# Nanobody mutants against an Actinomyces excisionase-family protein

The target was a DNA binding domain-containing protein of the excisionase family from Actinomyces.

Target sequence: MSKSKTGPGAYSVAVSVKTFARSVELSENTVYNLIASGDIAAIRLGRAVRIPISEYARLGFATPTFGEADAR

Starting nanobody, numbered sequentially along the chain: QVQLQESGGGLVQAGGSLRLSCAASGRTFSLHIMGWFRQAPGKEREFVTAISWSSGSTNYADSVKGRFTISRDNAKNTAYLQMNSLKPEDTAVYYCAGSEYRLFRLRRLYDYWGQGTQVTVSS

Backbone model:
Amino acid sequence: MSKSKTGPGAYSVAVSVKTFARSVELSENTVYNLIASGDIAAIRLGRAVRIPISEYARLGFATPTFGEADAR
Amino acid sequence: QVQLQESGGGLVQAGGSLRLSCAASGRTFSLHIMGWFRQAPGKEREFVTAISWSSGSTNYADSVKGRFTISRDNAKNTAYLQMNSLKPEDTAVYYCAGSEYRLFRLRRLYDYWGQGTQVTVSS
Repeated sequence: MSKSKTGPGAYSVAVSVKTFARSVELSENTVYNLIASGDIAAIRLGRAVRIPISEYARLGFATPTFGEADAR
Repeated sequence: QVQLQESGGGLVQAGGSLRLSCAASGRTFSLHIMGWFRQAPGKEREFVTAISWSSGSTNYADSVKGRFTISRDNAKNTAYLQMNSLKPEDTAVYYCAGSEYRLFRLRRLYDYWGQGTQVTVSS
């Protein structure tokens, strides 16, 4: 029954701060600051801080896939 | 660095149309996004629409989809907002805004702002 708290869920429902920052061309520090200010939503999945994939749409950016090279 | 100047506001009856312009000058090559926010009396400034300067991709607030169209003319460093089927709830000061980032809707990431132009839609 127990599902992994930190396993494949990262690319199905939320992304790491590193992945998000790379996608939108911000530093990780800037993303953490925006999370702290409440401008970007974050959730905890186990010990990790993740950004829900829905934030891409809410903030107005195309939803990327993990490992996808920046096309631009 | 970048200066933004909007124009085209005014008074119009419900159902009418207006076209706003926003001319950018200065270091415009640093802009990734240009668009509009609006602020009605007693309300927070809210996102309306924006366009990517390089790709032309757009993002619209749900309340204006199908009625407003943003476009750009790179030769003139100008963005245009065509506002059709205007409603009294569209009454606001419209601010042109520019961002060096790639998130359309996050107001905090817009560093360049125009002075605002009043749009008033009467019933």

All structures and changes in binding described here were computed, and none was checked by experiment.

Mutant 1. Y101H and R108K were made in CDR3 of the starting nanobody, where Y101 had rested on target L26 and R108 had formed a salt bridge with target D39. The pair was expected to enhance affinity, and the mutant became the incumbent. H101 stayed on L26. K108 kept the salt bridge, packed against D39 and added a hydrogen bond to target S37. Lysine may have fitted this polar helix end more closely, although the contributions of the two mutations were not separated.

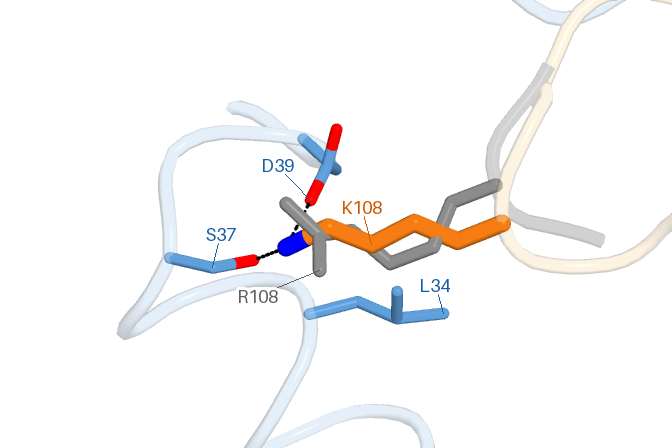
R108K beside target L34, S37 and D39, with the old side chain in gray, the new one in orange and target residues in blue. These views use one predicted model apiece and draw its polar contacts as dashes; the text follows the consensus of the predictions, so the two can differ.

Mutant 2. S57D in CDR2 was combined with H101G and K108R in CDR3. S57 had made no lasting contact, H101 had lain against target L26, and K108 had engaged target S37 and D39. The calculation found essentially no change, so the incumbent was retained. D57 grazed target T63, and G101 only brushed V24 and L26. R108 bonded to both S37 and D39 and reached L34, while binder R102 and L103 picked up target V24 and F20, respectively. The ring at 101 appeared dispensable in this combination, though gains elsewhere could have masked its loss.

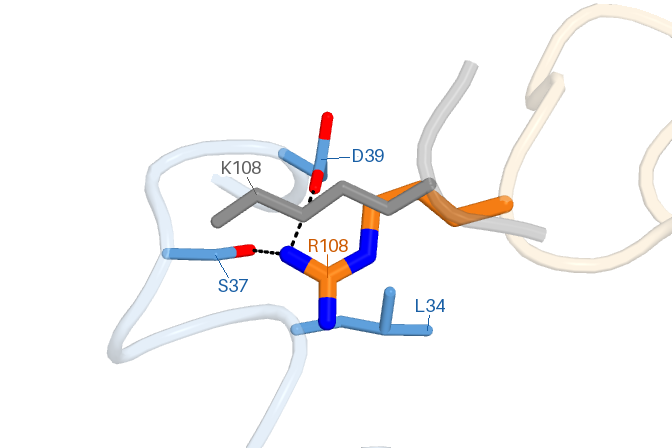
K108R with target L34, S37 and D39.

Mutant 3. F104R was made alone in CDR3. F104 had packed on target G60 and formed main-chain hydrogen bonds with L59 and G60. The result was a large predicted gain, and this mutant became the incumbent. R104 preserved those bonds, added hydrogen bonds to the backbone of G60 and F61, and extended its packing to A62. Binder R102 also gained contacts with target V24 and the A62 backbone, and L103 with F20. An exposed target loop offers carbonyl oxygens that arginine can bond to and phenylalanine cannot, which probably explained the gain.

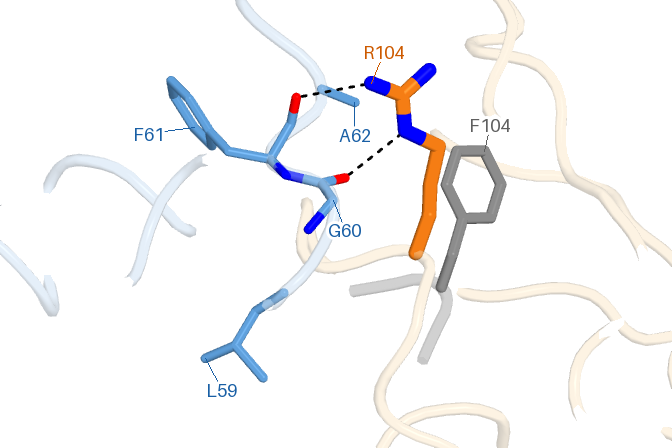
F104R with target L59, G60, F61 and A62.

Mutant 4. R102L and R105Q replaced two CDR3 arginines. R102 had formed a salt bridge with target E25, packed along V24, E25, F61 and P64, and bonded to the A62 backbone. R105 had packed on target L59 and paired with its main chain. The mutant was strongly disfavored by the calculation and was dropped. L102 still touched V24, E25 and F61, but the salt bridge and the contacts with A62 and P64 were gone. Q105 held on to L59 and added a hydrogen bond to the R58 backbone. The lost polar contacts at 102 seemed the likelier cause, though neither mutation was tested alone.

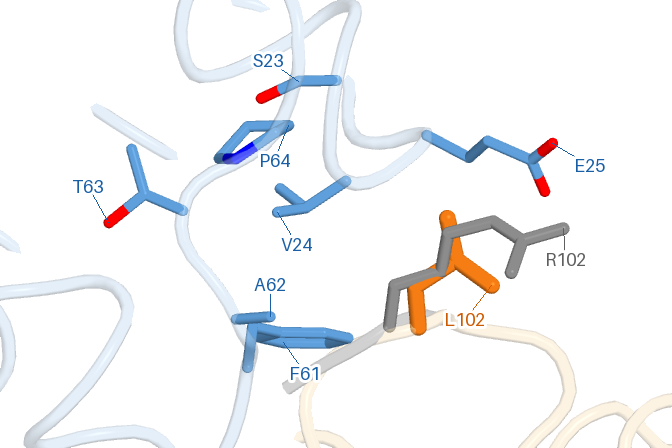
R102L with the target segments S23 to E25 and F61 to P64.

Mutant 5. L103I and L109I exchanged two CDR3 leucines for their isomer. L103 had sat among target F20, V24, L59 and F61, and L109 against target L26 and L34. These mutations were predicted to be severely damaging, and the incumbent stood. No reliable binding arrangement emerged, so new contacts could not be read. Isoleucine branches closer to the backbone than leucine and may have fitted the hydrophobic cluster around 103 poorly, but a cost at 109 could not be excluded.

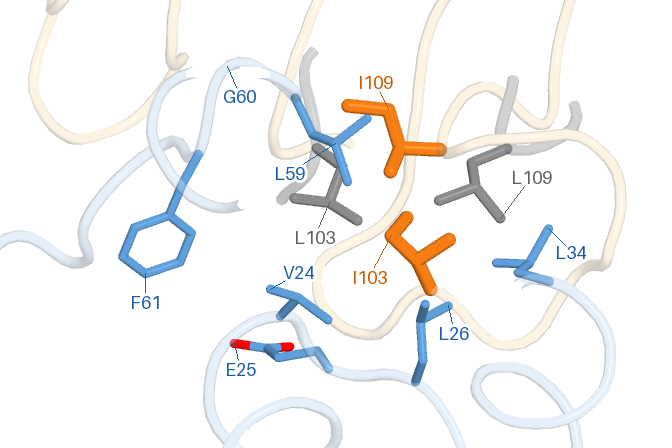
L103I and L109I overlaid on the incumbent's pose, near target V24, L26, L34, L59 and F61.

Mutant 6. H101W enlarged the CDR3 residue lying on target L26, and L103A shortened the one contacting target F20, V24, L59 and F61. A large predicted loss followed, and both were discarded. The nanobody could not be placed on the target with confidence. Alanine would leave much of the leucine's hydrophobic site unfilled, a plausible cause, although the bulky tryptophan might also have interfered.

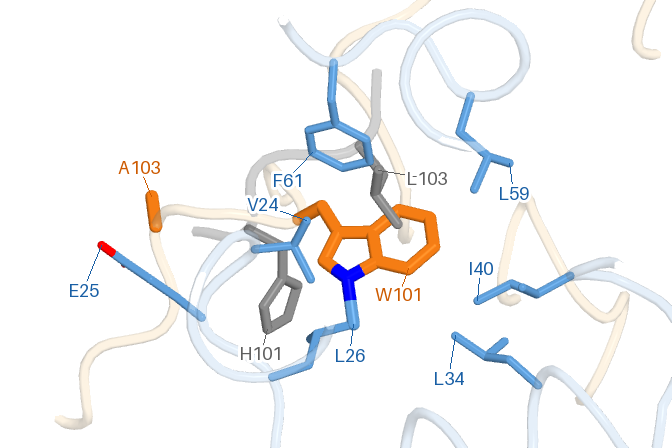
H101W and L103A near target V24, L26, L34, L59 and F61.

Mutant 7. L106F was made alone in CDR3. L106 had packed against target D39 in the incumbent, and also against L34 and L59 in the starting design. The mutation was expected to reduce affinity sharply and was not kept. The modelled complex was too uncertain to assign contacts. The loss belonged to this position alone, and suggested that the space among these target residues suited leucine better than a larger, rigid ring.

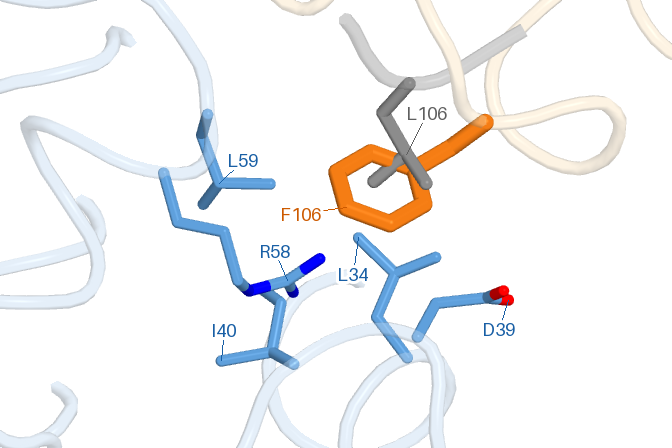
L106F with target L34, D39, I40, R58 and L59.

Mutant 8. I33P in CDR1, N59K in CDR2 and E100K in CDR3 were introduced together. I33 had packed on target A62, binder N59 had skimmed target G60, and E100 had no persistent partner on the target. The calculation heavily disfavored the combination, leaving the incumbent in place. No dependable pose was found. Proline could have distorted CDR1 and removed the A62 contact, or the new charges could have disturbed the other loops, and the result did not distinguish these possibilities.

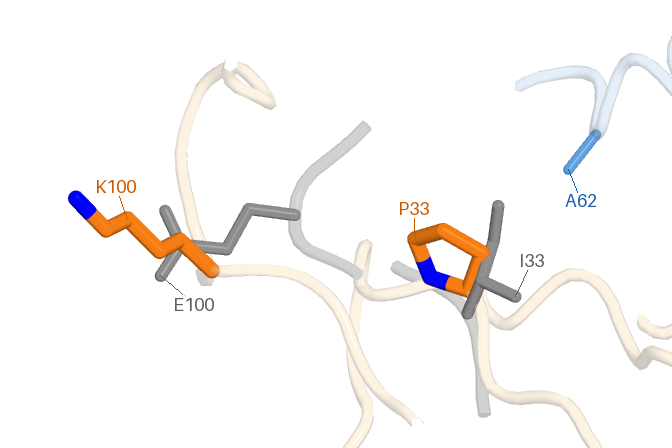
E100K and I33P overlaid on the incumbent's pose, with target A62.

Mutant 9. S52N in CDR2 was paired with L106E in CDR3. S52 had lightly touched target A62 and T63, while L106 had packed on target D39. The predicted loss was large, and the mutant was set aside. Its position on the target was unresolved. Glutamate at 106 would bring a negative charge next to D39 and remove a hydrophobic side chain, making it the more obvious suspect, though S52N was not tested separately.

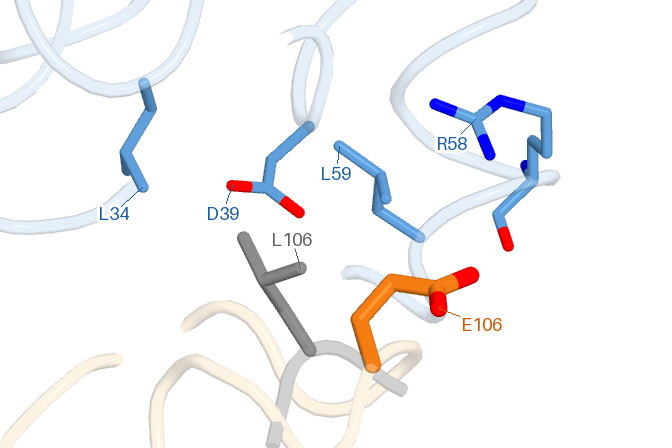
L106E overlaid on the incumbent's pose, with target L34, D39, R58 and L59.

Mutant 10. R104I and L106Y were made in CDR3. R104 had run along the target's L59 to A62 stretch, bonding to its backbone, and L106 had contacted target D39. Together they were predicted to be highly damaging, and neither was carried forward. The calculation gave no trustworthy complex. Either could have been responsible, since isoleucine has no side-chain hydrogen-bond donor and tyrosine resembles the phenylalanine already disfavored at 106.

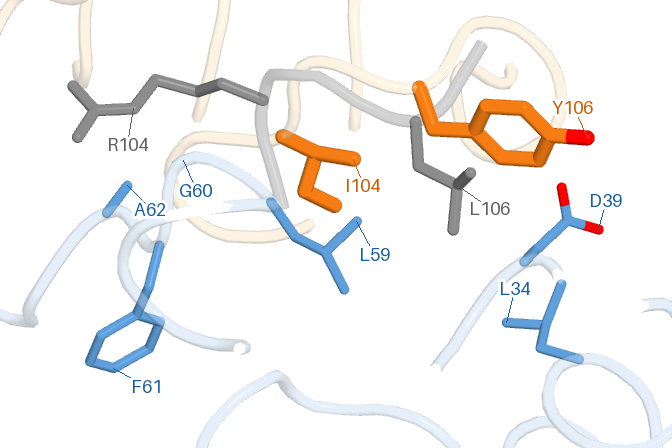
R104I and L106Y overlaid on the incumbent's pose, with target L34, D39 and L59 to A62.

Mutant 11. R104W alone replaced the arginine that had packed on target G60 and A62 and bonded to the backbone from L59 to F61. Affinity was expected to fall steeply, so R104 stayed. No convincing pose was obtained. Tryptophan has a donor, but on a rigid, bulky ring that probably could not reproduce arginine's bonding. Together with the earlier phenylalanine, this argued that the site rewarded flexible hydrogen-bond donors more than aromatic surface.

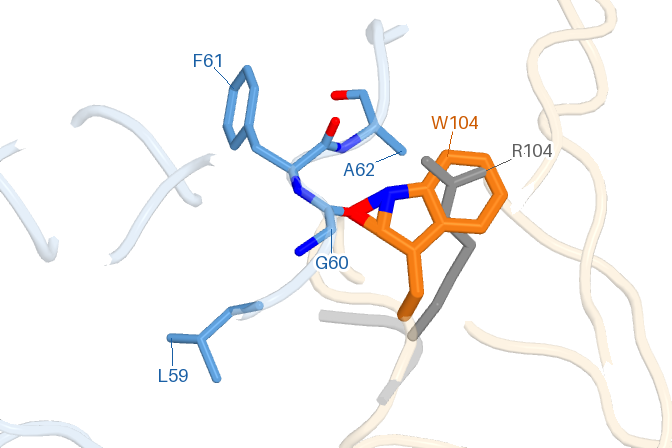
R104W with target L59, G60, F61 and A62.

Mutant 12. L103R was made alone, at the CDR3 position surrounded by target F20, V24, L59 and F61. It produced a large predicted loss and was rejected. The binding mode became uncertain. Arginine would place a charge among nonpolar side chains, so the residue favored at neighboring 104 was probably ill suited to the very different surface facing 103.

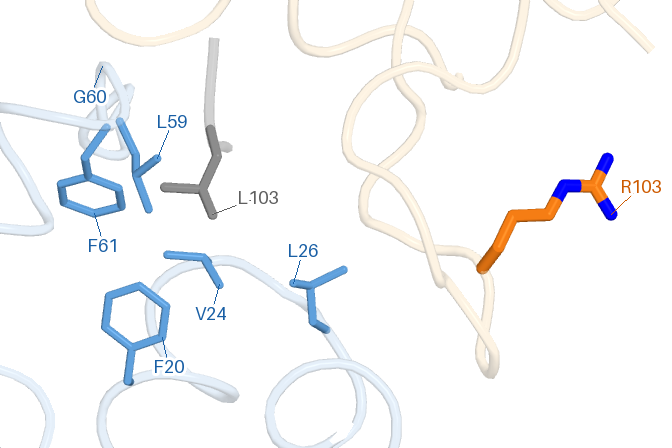
L103R overlaid on the incumbent's pose, near target F20, V24, L59 and F61.

Mutant 13. H32N altered a CDR1 residue that had made only glancing contact with target E25. It was predicted to be tolerated, with no clear change in affinity, and the incumbent was kept. N32 approached E25 just as loosely. Exchanging one largely neutral polar residue for another at the rim apparently mattered little.

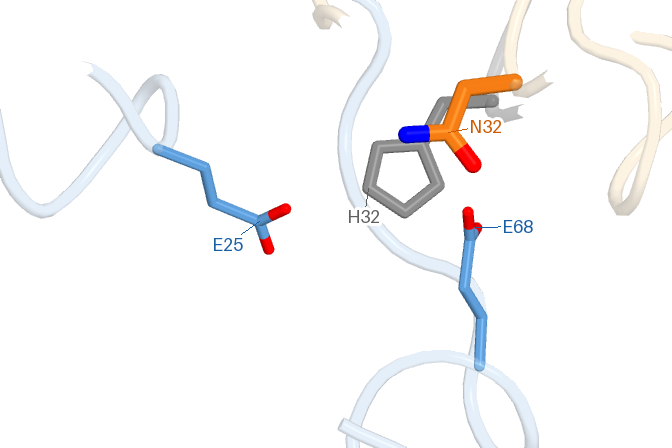
H32N with target E25 and E68.

Mutant 14. H32K in CDR1 was combined with L103Q in CDR3. H32 had brushed target E25, and L103 had occupied the target's F20, V24, L59 and F61 cluster. This pair was strongly disfavored by the calculation and was not retained. No settled pose was available to inspect. A polar glutamine in the hydrophobic cluster was the likely problem, in line with the other replacements of L103, and it may have hidden any benefit from lysine near E25.

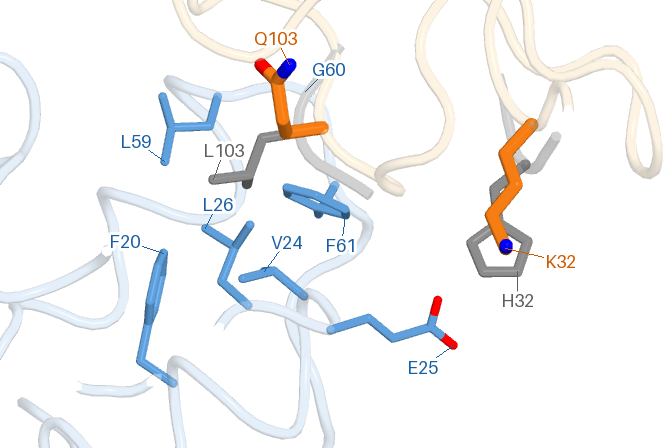
L103Q and H32K near target F20, V24, E25, L59 and F61.

Mutant 15. H32R in CDR1 was made with R102K and L109T in CDR3. H32 had only grazed target E25. R102 had formed a salt bridge with E25 and contacted V24, F61, A62 and P64, and L109 had packed on target L26 and L34. The combination was predicted to be advantageous and became the incumbent. R32 formed a new salt bridge with E25. K102 kept its own, along with the V24 and F61 packing and the main-chain bond to A62; it lost P64 but added a main-chain bond to V24. T109 touched only L26, while binder K108 now reached L34. The additional positive charge at E25 was a plausible source of the gain, but no mutation was isolated.

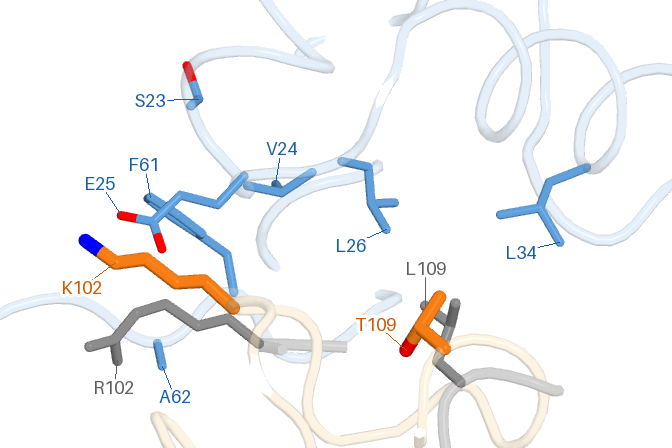
R102K and L109T near target V24, E25, L26, L34, F61 and A62.

Mutant 16. I33T was made alone in CDR1, where I33 had packed on target A62. The mutation was expected to reduce affinity greatly, and I33 was kept. The complex could no longer be modelled reliably. The smaller, more polar threonine may have weakened packing on A62 or support for the neighboring loops, but the modest contact seen for I33 did not fully explain so large a loss.

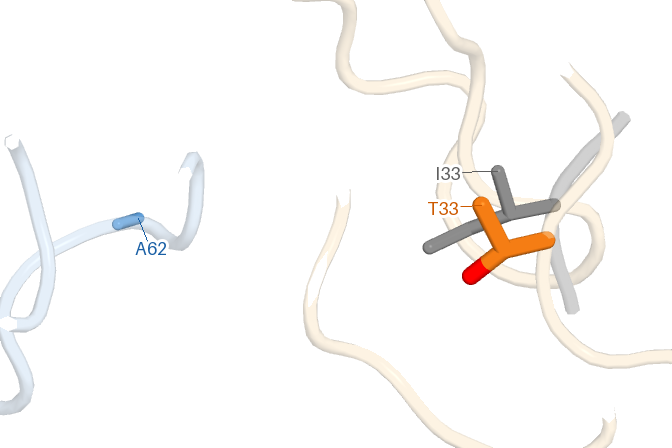
I33T with target A62.

The best design overall was mutant 15, which carried H32R, Y101H, R102K, F104R, R108K and L109T. Its interface was modelled with confidence, and its predicted affinity was far above that of the starting nanobody.

Final sequence: QVQLQESGGGLVQAGGSLRLSCAASGRTFSLRIMGWFRQAPGKEREFVTAISWSSGSTNYADSVKGRFTISRDNAKNTAYLQMNSLKPEDTAVYYCAGSEHKLRRLRKTYDYWGQGTQVTVSS

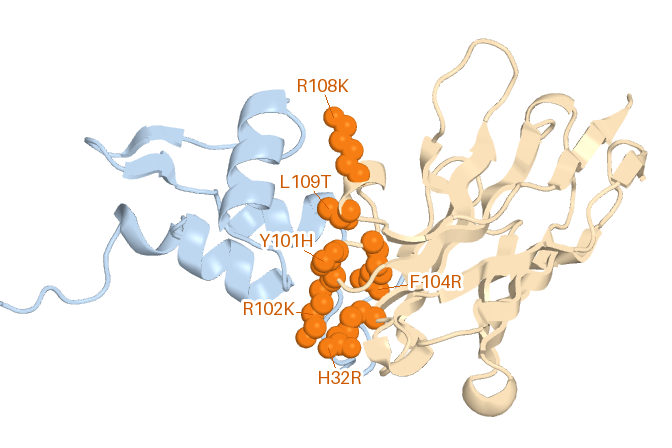
The whole final complex, with the target in pale blue, the nanobody in pale orange and side chains that differ from the start as orange spheres.

The predictions favored a binder whose CDR3 combined closely fitting leucines with flexible, positively charged side chains. At the center, L103 filled the target's F20, V24, L59 and F61 cluster, and L106 lay against L34, D39 and L59. Binder residues 102, 104 and 105 paired with the target's main chain, and arginine at 104 added hydrogen bonds to the G60 and F61 backbone, giving the clearest predicted gain from a single mutation. The acidic target residues were best met by lysine or arginine, at 102 and probably 32 for E25, and at 108 for D39. Isoleucine was preferred at 33, against target A62, while positions 101 and 109, beside target L26, appeared more flexible in what they accepted.

The calculations argued against aromatic residues at 104 and 106, a charge at 103 and threonine at 33. With less certainty, because the mutations came in combinations, they also disfavored smaller, polar or beta-branched residues at 103, an acid at 106 and removal of the positive charge at 102.